The target was small ribosomal subunit protein bS6 from a SAR202 cluster bacterium.

Target sequence: MPREREYELLMVLSPALDEAGSSKAVENVHKLISDRGGNLTAQEDWGLKRLAYPLRDFREGNYHLARFTIEVGQLRDLEASLRLREEVLRHLLTRVEA

Starting nanobody, numbered sequentially along the chain: QVQLVEYGGGSVQAGGYLRLSCVASGSTSRIKVTGWYRQAPGKERELVASIILDVLILYADSVKGRFTISRDNAKNTVYLQMNSLKPEDTAVYYCAAGLRLSLNFRYWGQGTQVTVSS

Modelled complex:
């Protein structure tokens, strides 16, 4: 049986989004996770932060952390879907080690 | 296991500068977040600066423009360059590290005293 594991996803969202747009972007990402059988276990909003260096000419971004469980075989599809989202300037995905 | 040791604390006059070092040892390749916290007498510990996977740098508003955090991966060392020091920067400064993408760190150094006199 495929094993579920816990992951952390840090997202840098476009600062061009207003508060409603950012909430929608987060909801869309949560849906990508749930569509693949994943379950959100925690989330943190870190807010607007300046970047160490520009991403797509932005000097800041809105940071959102999601923790979730998902089957390891679904990760490639999830990351591919995240790369297609224009509102996600960058994502960092790591596994939570026991 | 990760062990953290701070260096570079001391006493300086207001307007001065110090550079703190935090040397990490042990399972350092697993560190995802490092940062500096400080705690003044009678106050809560507060985040000063953090580096996340060498991508995101965060600063407390009170130190932005004056302090710079940086990392030397070859030496497993994180630095805090503190310029334009003020008496209110007086605190014990702690290096911290975590193995998760979170601002809740698991590993802490013992701290180094920074004292800024008028």
């Amino acid at each position: 049986m495929p094993r579920e594991r816990e992951y952390e996803l840090l997202m840098v969202l476009s600062p061009a989004l207003d508060e409603a747009g950012s909430s929608k972007a987060v909801e869309n990402v949560h849906k990508l996770i749930s569509d693949r059988g994943g379950n959100l276990t925690a989330q943190e909003d870190w807010g607007l932060k300046r970047l160490a260096y520009p991403l797509r000419d932005f000097r800041e971004g809105n940071y959102h952390l999601a923790r979730f469980t998902i089957e390891v075989g679904q990760l490639r599809d999830l990351e591919a879907s995240l790369r297609l989202r224009e509102e996600v300037l960058r994502h960092l995905l790591t596994r939570v080690e026991a | 296991q990760v062990q953290l040791v701070e260096y570079g604390g001391g006493s300086v006059q207001a307007g001065g500068y110090l550079r703190l070092s935090c040397v990490a040892s042990g399972s350092t390749s697993r560190i995802k977040v490092t940062g500096w916290y400080r705690q003044a007498p009678g106050k809560e510990r507060e985040l000063v600066a953090s580096i996340i996977l060498d991508v995101l740098i965060l600063y407390a508003d009170s130190v932005k423009g004056r302090f710079t955090i940086s990392r030397d991966n070859a030496k497993n060392t994180v630095y805090l360059q503190m310029n334009s020091l003020k008496p209110e920067d007086t605190a014990v400064y702690y290096c911290a590290a975590g193995l998760r993408l979170s601002l809740n760190f698991r590993y802490w150094g013992q701290g180094t005293q920074v004292t800024v006199s008028s």

Nothing was measured in a lab, so every structure and outcome here is a computed prediction.

In the first round, upon changing Leu101 to Trp in CDR3, the complex was predicted to form far less readily. The leucine had rested against the target's Glu8, Leu65 and Thr94, with a backbone hydrogen bond to Glu8. No reliable pose emerged with tryptophan, so crowding by its large ring was only a plausible cause. The starting design remained the template for the next change.

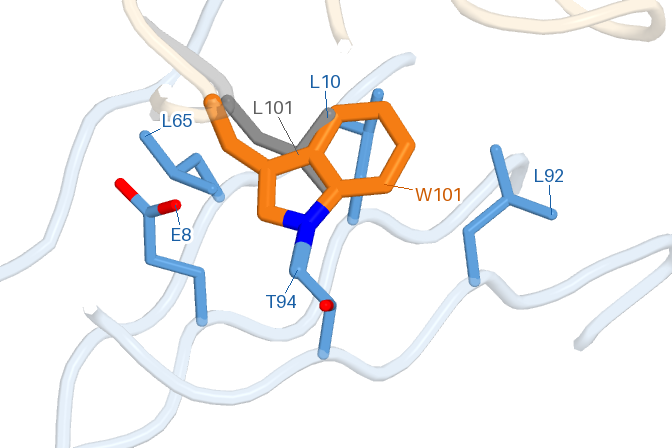
Leu101 to Trp, with the old side chain gray, the new one orange, and target residues Glu8, Leu10, Leu65, Leu92 and Thr94 blue. The close-ups each come from a single predicted structure, whose polar contacts are dashed; some don't hold up in repeat predictions, and the text doesn't count them.

With Leu56 to His in CDR2, the binder was predicted to grip the target better. Leucine had lain against the target's Trp46 and Tyr63. Histidine touched Tyr63 and Leu92 and hydrogen-bonded to Tyr63 and Arg90, suggesting that this spot rewarded a ring able to make polar contacts. The binder's Arg30 also gained a hydrogen bond to the backbone of target Ala98. His56 entered the template.

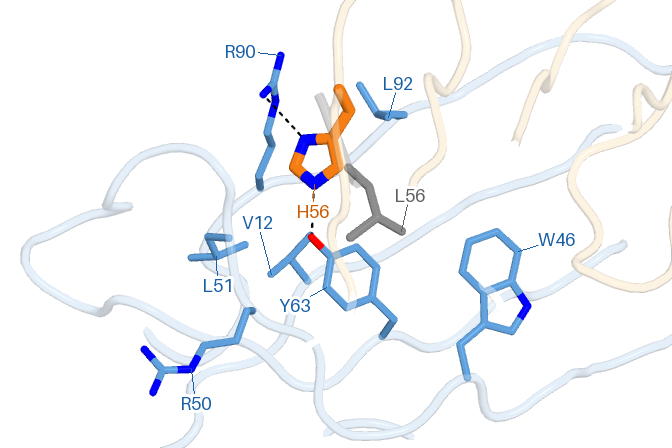
Leu56 to His, shown with target residues including Trp46, Tyr63, Arg90 and Leu92.

Next, Tyr59 to Glu in CDR2 raised predicted binding. Where tyrosine had leaned on the target's Ala52, glutamate lay along Arg50, forming a salt bridge and a backbone-to-backbone hydrogen bond with it. The binder's Asp61 gave up its own bridge to that arginine, while Ile57 paired its backbone with that of target Ala52. Matched charges and backbone pairing probably outweighed the loss, and Glu59 was carried forward.

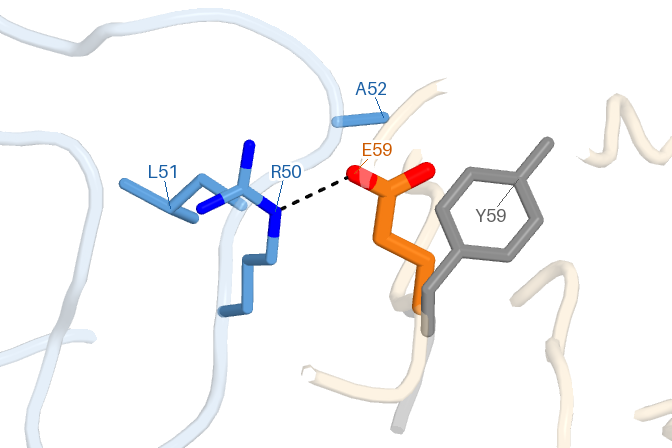
Tyr59 to Glu beside target Arg50, Leu51 and Ala52.

Between the template and its Leu53 to Val variant in CDR2, the better predicted binder was the template. Leucine had spanned the target's Leu92 and Thr94, but the shorter valine reached only Leu92. The binder's Lys32 and Leu101 also lost their packing against target Thr94, so leucine's reach may have helped seat its neighbors. Leu53 stayed.

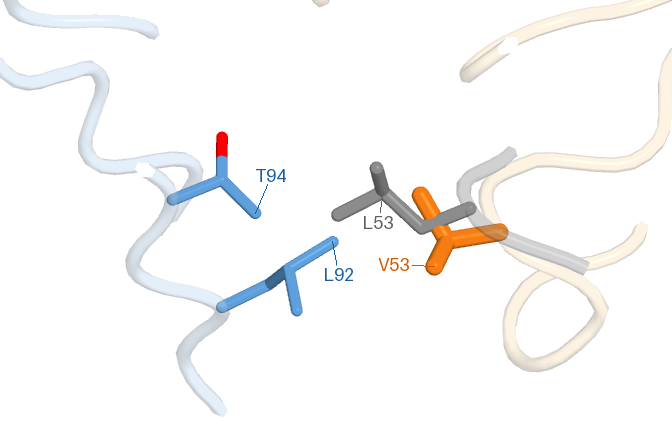
Leu53 to Val with target Leu92 and Thr94.

For this binder, Val55 to Ile in CDR2 was computed to be binding-neutral. Valine only grazed the target's Arg90 and Leu92, and isoleucine only grazed Arg90. A slightly larger nonpolar side chain apparently had little to offer at this fringe, and the template kept valine.

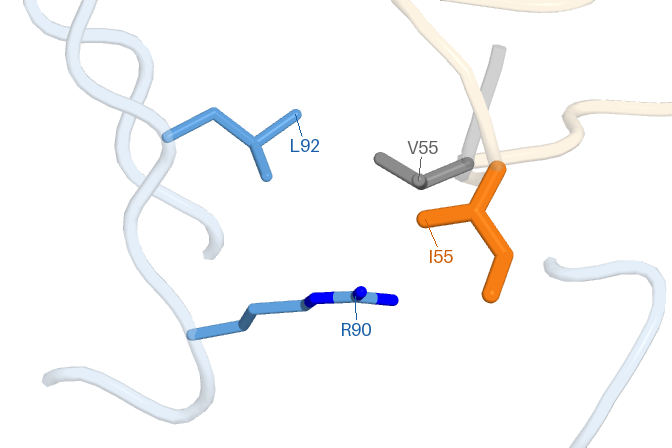
Val55 to Ile with target Arg90 and Leu92.

Upon changing Ser102 to Ala in CDR3, the modelled complex formed far less readily. Serine had hydrogen-bonded to the target's Glu44, whereas alanine, lacking a hydroxyl, merely brushed the surface. The salt bridge from binder Lys32 to target Glu8 and the hydrogen bond from binder His56 to target Arg90 also disappeared, so the cost may have spread beyond this site. The change was dropped.

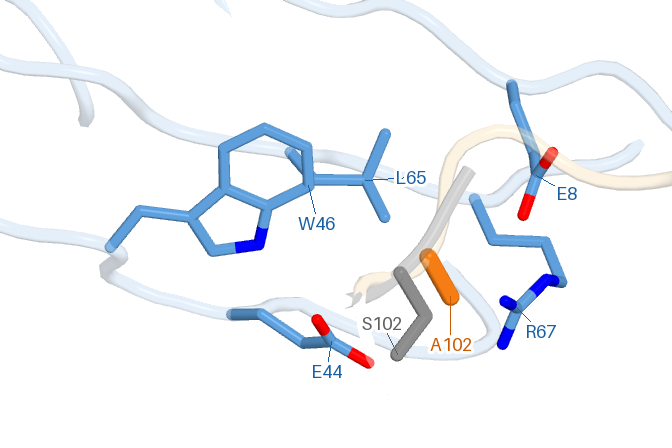
Ser102 to Ala among target Glu8, Glu44, Trp46, Leu65 and Arg67.

With Ser102 to Lys, the binder was expected to grip the target worse. Rather than pairing with the target's Glu44, lysine lay against Arg67, bringing positive charges together, and binder Lys32 again lost its salt bridge. Taken with the alanine result, this suggested that a short polar side chain suited the position. Serine was retained.

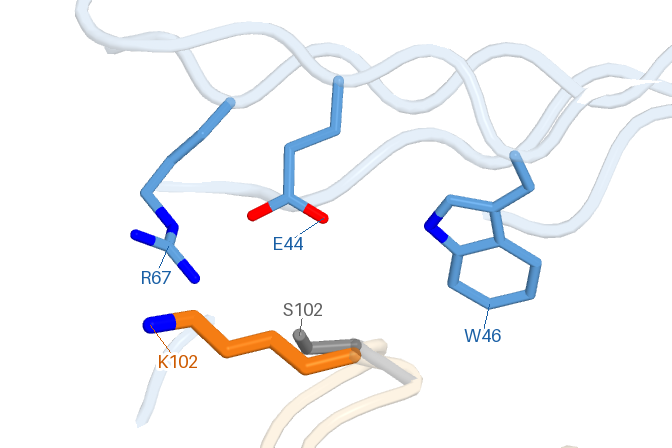
Ser102 to Lys with target Glu44, Trp46 and Arg67.

Back in CDR2, Leu58 to Thr kept predicted binding steady. Leucine had contacted the target's Trp46 and Tyr63, while threonine contacted Lys49 and Tyr63. The smaller, more polar residue seemed to make an even trade, and the template was left as it was.

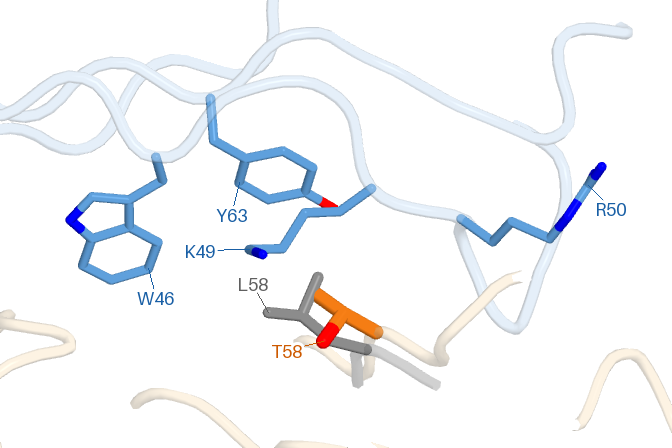
Leu58 to Thr with target Trp46, Lys49, Arg50 and Tyr63.

Of the template and its Lys32 to Trp variant in CDR1, the template was by far the better predicted binder, and it was kept. Lysine had formed a salt bridge with the target's Glu8, pressed against Thr94 and hydrogen-bonded to the backbone of Arg95. The variant could not be placed with confidence, but a bulky, uncharged ring was unlikely to fill all those roles.

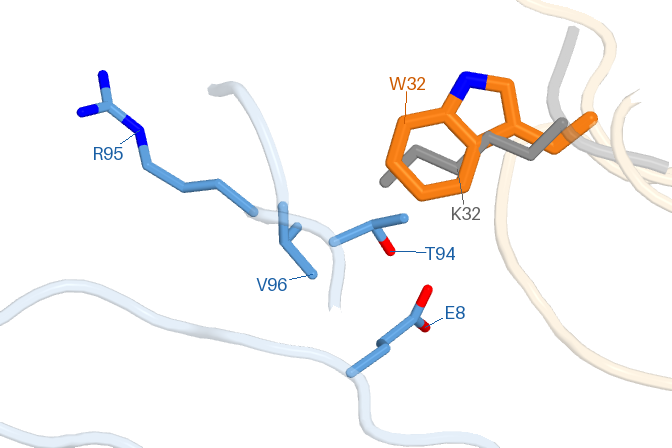
Lys32 to Trp with target Glu8, Thr94, Arg95 and Val96.

In the next round, Leu58 to Phe hindered predicted binding. The ring kept leucine's contacts with the target's Trp46 and Tyr63 and added Lys49, but binder His56 lost its hydrogen bond to target Arg90. The extra bulk may have bought local contact at the price of shifting the loop. Phenylalanine was not adopted.

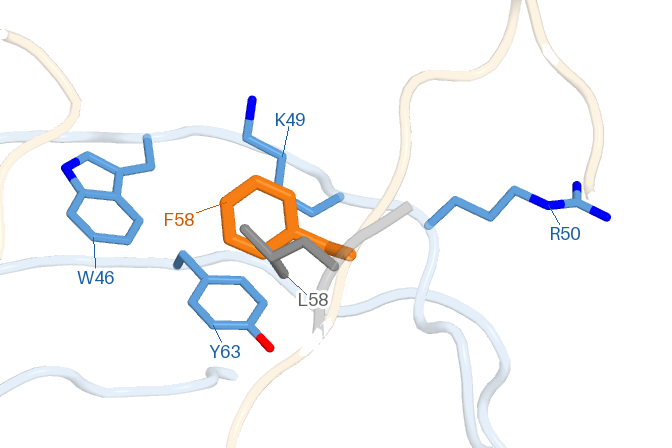
Leu58 to Phe with target Trp46, Lys49, Arg50 and Tyr63.

Upon changing Leu101 to Met, the complex was predicted to form about as readily. Methionine preserved the contacts with the target's Glu8 and Leu65 and reached Leu9, Leu10 and Leu92, but gave up Thr94 and a backbone hydrogen bond to Arg67. A flexible nonpolar chain apparently fitted where tryptophan had not. With no net gain, leucine stayed.

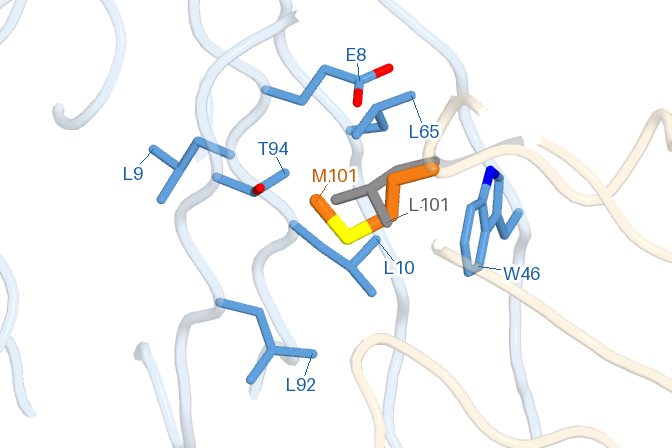
Leu101 to Met among target residues including Glu8, Leu10, Leu65, Leu92 and Thr94.

With Leu58 to Tyr, the binder's predicted grip was far worse. Tyrosine left the target's Trp46 and Tyr63 for Lys49, and neighboring binder Glu59 stopped packing against target Arg50. Since threonine had been tolerated and phenylalanine had not, aromatic bulk looked a likelier problem than polarity alone. The template kept Leu58.

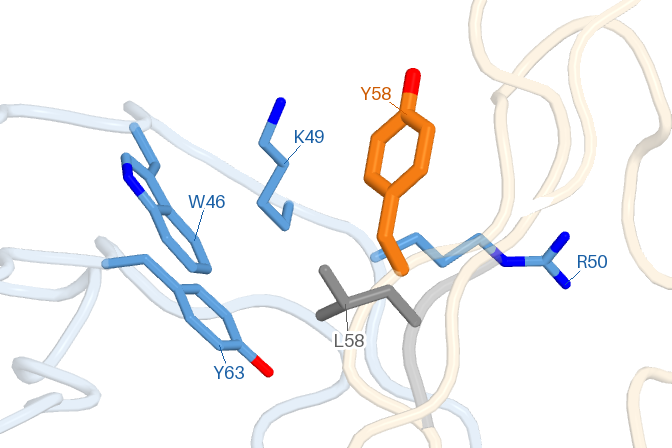
Leu58 to Tyr with target Trp46, Lys49, Arg50 and Tyr63.

In CDR3, Arg100 to Lys left computed binding steady. Arginine had made a salt bridge with the target's Glu6 and touched Glu8, but also sat near the positive Arg67. Lysine hardly met the target, so lost attraction and eased repulsion may have cancelled. Arginine remained.

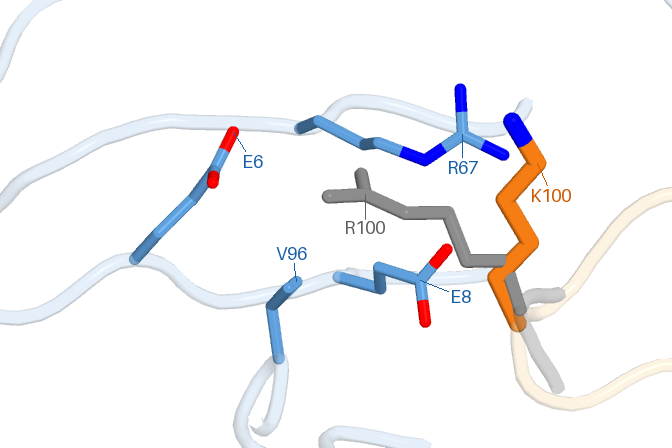
Arg100 to Lys with target Glu6, Glu8, Arg67 and Val96.

When the His56 to Phe variant was set against the template, the better predicted binder was the template. Phenylalanine spread over the target's Leu10, Val12, Tyr63, Arg90 and Leu92 but could not make histidine's hydrogen bonds. Binder Ile57 and Glu59 also lost their backbone pairing with the target. As with the original leucine, nonpolar contact seemed a poor substitute for hydrogen bonding, and His56 stayed.

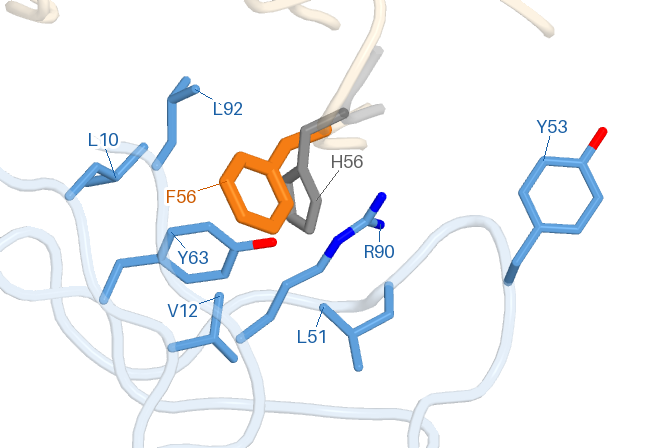
His56 to Phe among target residues including Leu10, Val12, Tyr63, Arg90 and Leu92.

For this binder, Leu103 to Asp in CDR3 was predicted to hinder binding. Leucine had rested on the target's Trp46, while aspartate found no lasting contact. Binder Ser102 gained hydrogen bonds to target Glu8 and Arg67, but binder Lys32 lost its salt bridge. A negative charge was probably ill suited to this aromatic patch, and the change was discarded.

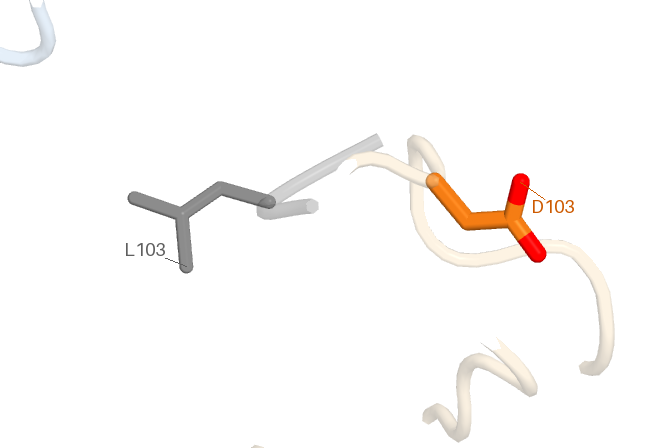
Leu103 to Asp, with the old binder laid onto the new pose and no target residues drawn.

Upon changing Ile52 to Tyr in CDR2, the modelled complex formed more readily. Isoleucine had touched the target's Leu10 and Trp46, and tyrosine touched only Trp46, so local contacts did not explain the gain. A wider adjustment may have: binder Val55 gained a backbone hydrogen bond to target Tyr53, and binder His56 and Leu103 settled against target Arg90 and Lys49, respectively. Losses included the binder's Lys32 salt bridge and its Ser102 bond to target Glu44. Tyr52 joined the template.

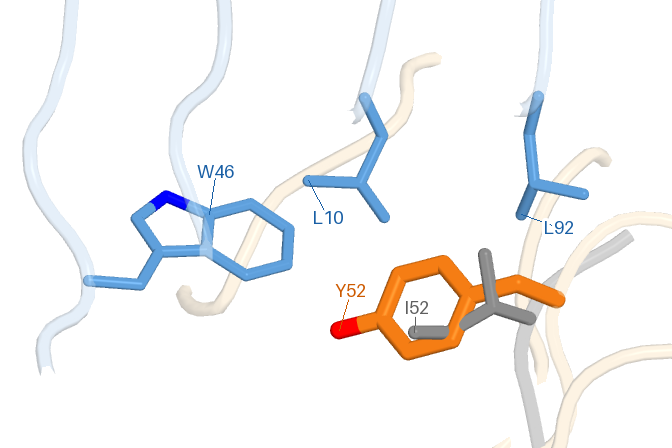
Ile52 to Tyr with target Leu10, Trp46 and Leu92.

With Leu103 to Asn, this new template was predicted to grip the target about the same. Leucine had lain against the target's Trp46 and Lys49, whereas asparagine only skimmed Glu44 and Trp46. New hydrogen bonds from binder Ser102 to target Glu8 may have compensated. The result hinted that aspartate's charge had been the earlier problem, although the templates differed. Leucine was kept.

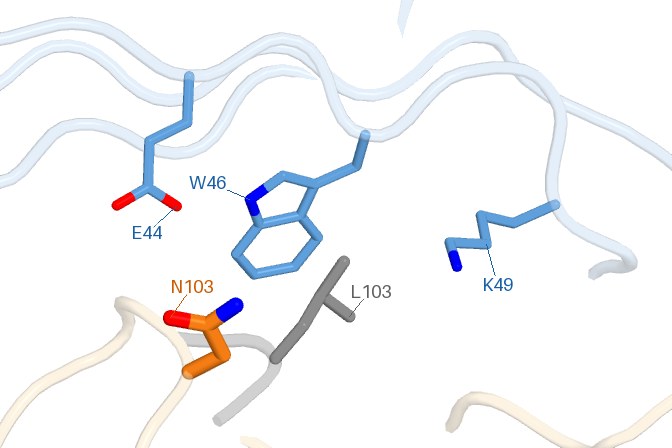
Leu103 to Asn with target Glu44, Trp46 and Lys49.

The best design overall combined Leu56 to His, Tyr59 to Glu and Ile52 to Tyr, all in CDR2. It was predicted to bind far better than the start, with moderate confidence in its modelled interface.

Final sequence: QVQLVEYGGGSVQAGGYLRLSCVASGSTSRIKVTGWYRQAPGKERELVASIYLDVHILEADSVKGRFTISRDNAKNTVYLQMNSLKPEDTAVYYCAAGLRLSLNFRYWGQGTQVTVSS

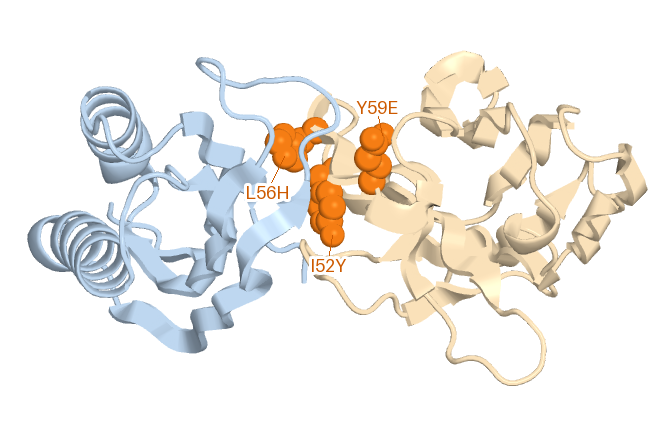
The whole final complex, with the target pale blue, the binder pale orange and the side chains that differ from the start as orange spheres.

Against this target, the predictions favored a CDR2 with a hydrogen-bonding histidine at 56 facing target Tyr63 and Arg90, an acidic residue at 59 facing target Arg50, and tyrosine at 52 against target Trp46. They also favored keeping the binder's lysine at 32, leucine's reach at 53, a flexible nonpolar chain at 101 and a small polar serine at 102. Binder positions 55 and 100 tolerated conservative changes, 58 accepted threonine and 103 accepted asparagine. The predictions disfavored tryptophan at 32 or 101, aromatic rings at 58, a purely nonpolar residue at 56, a shorter chain at 53, alanine or lysine at 102, and a negative charge at 103.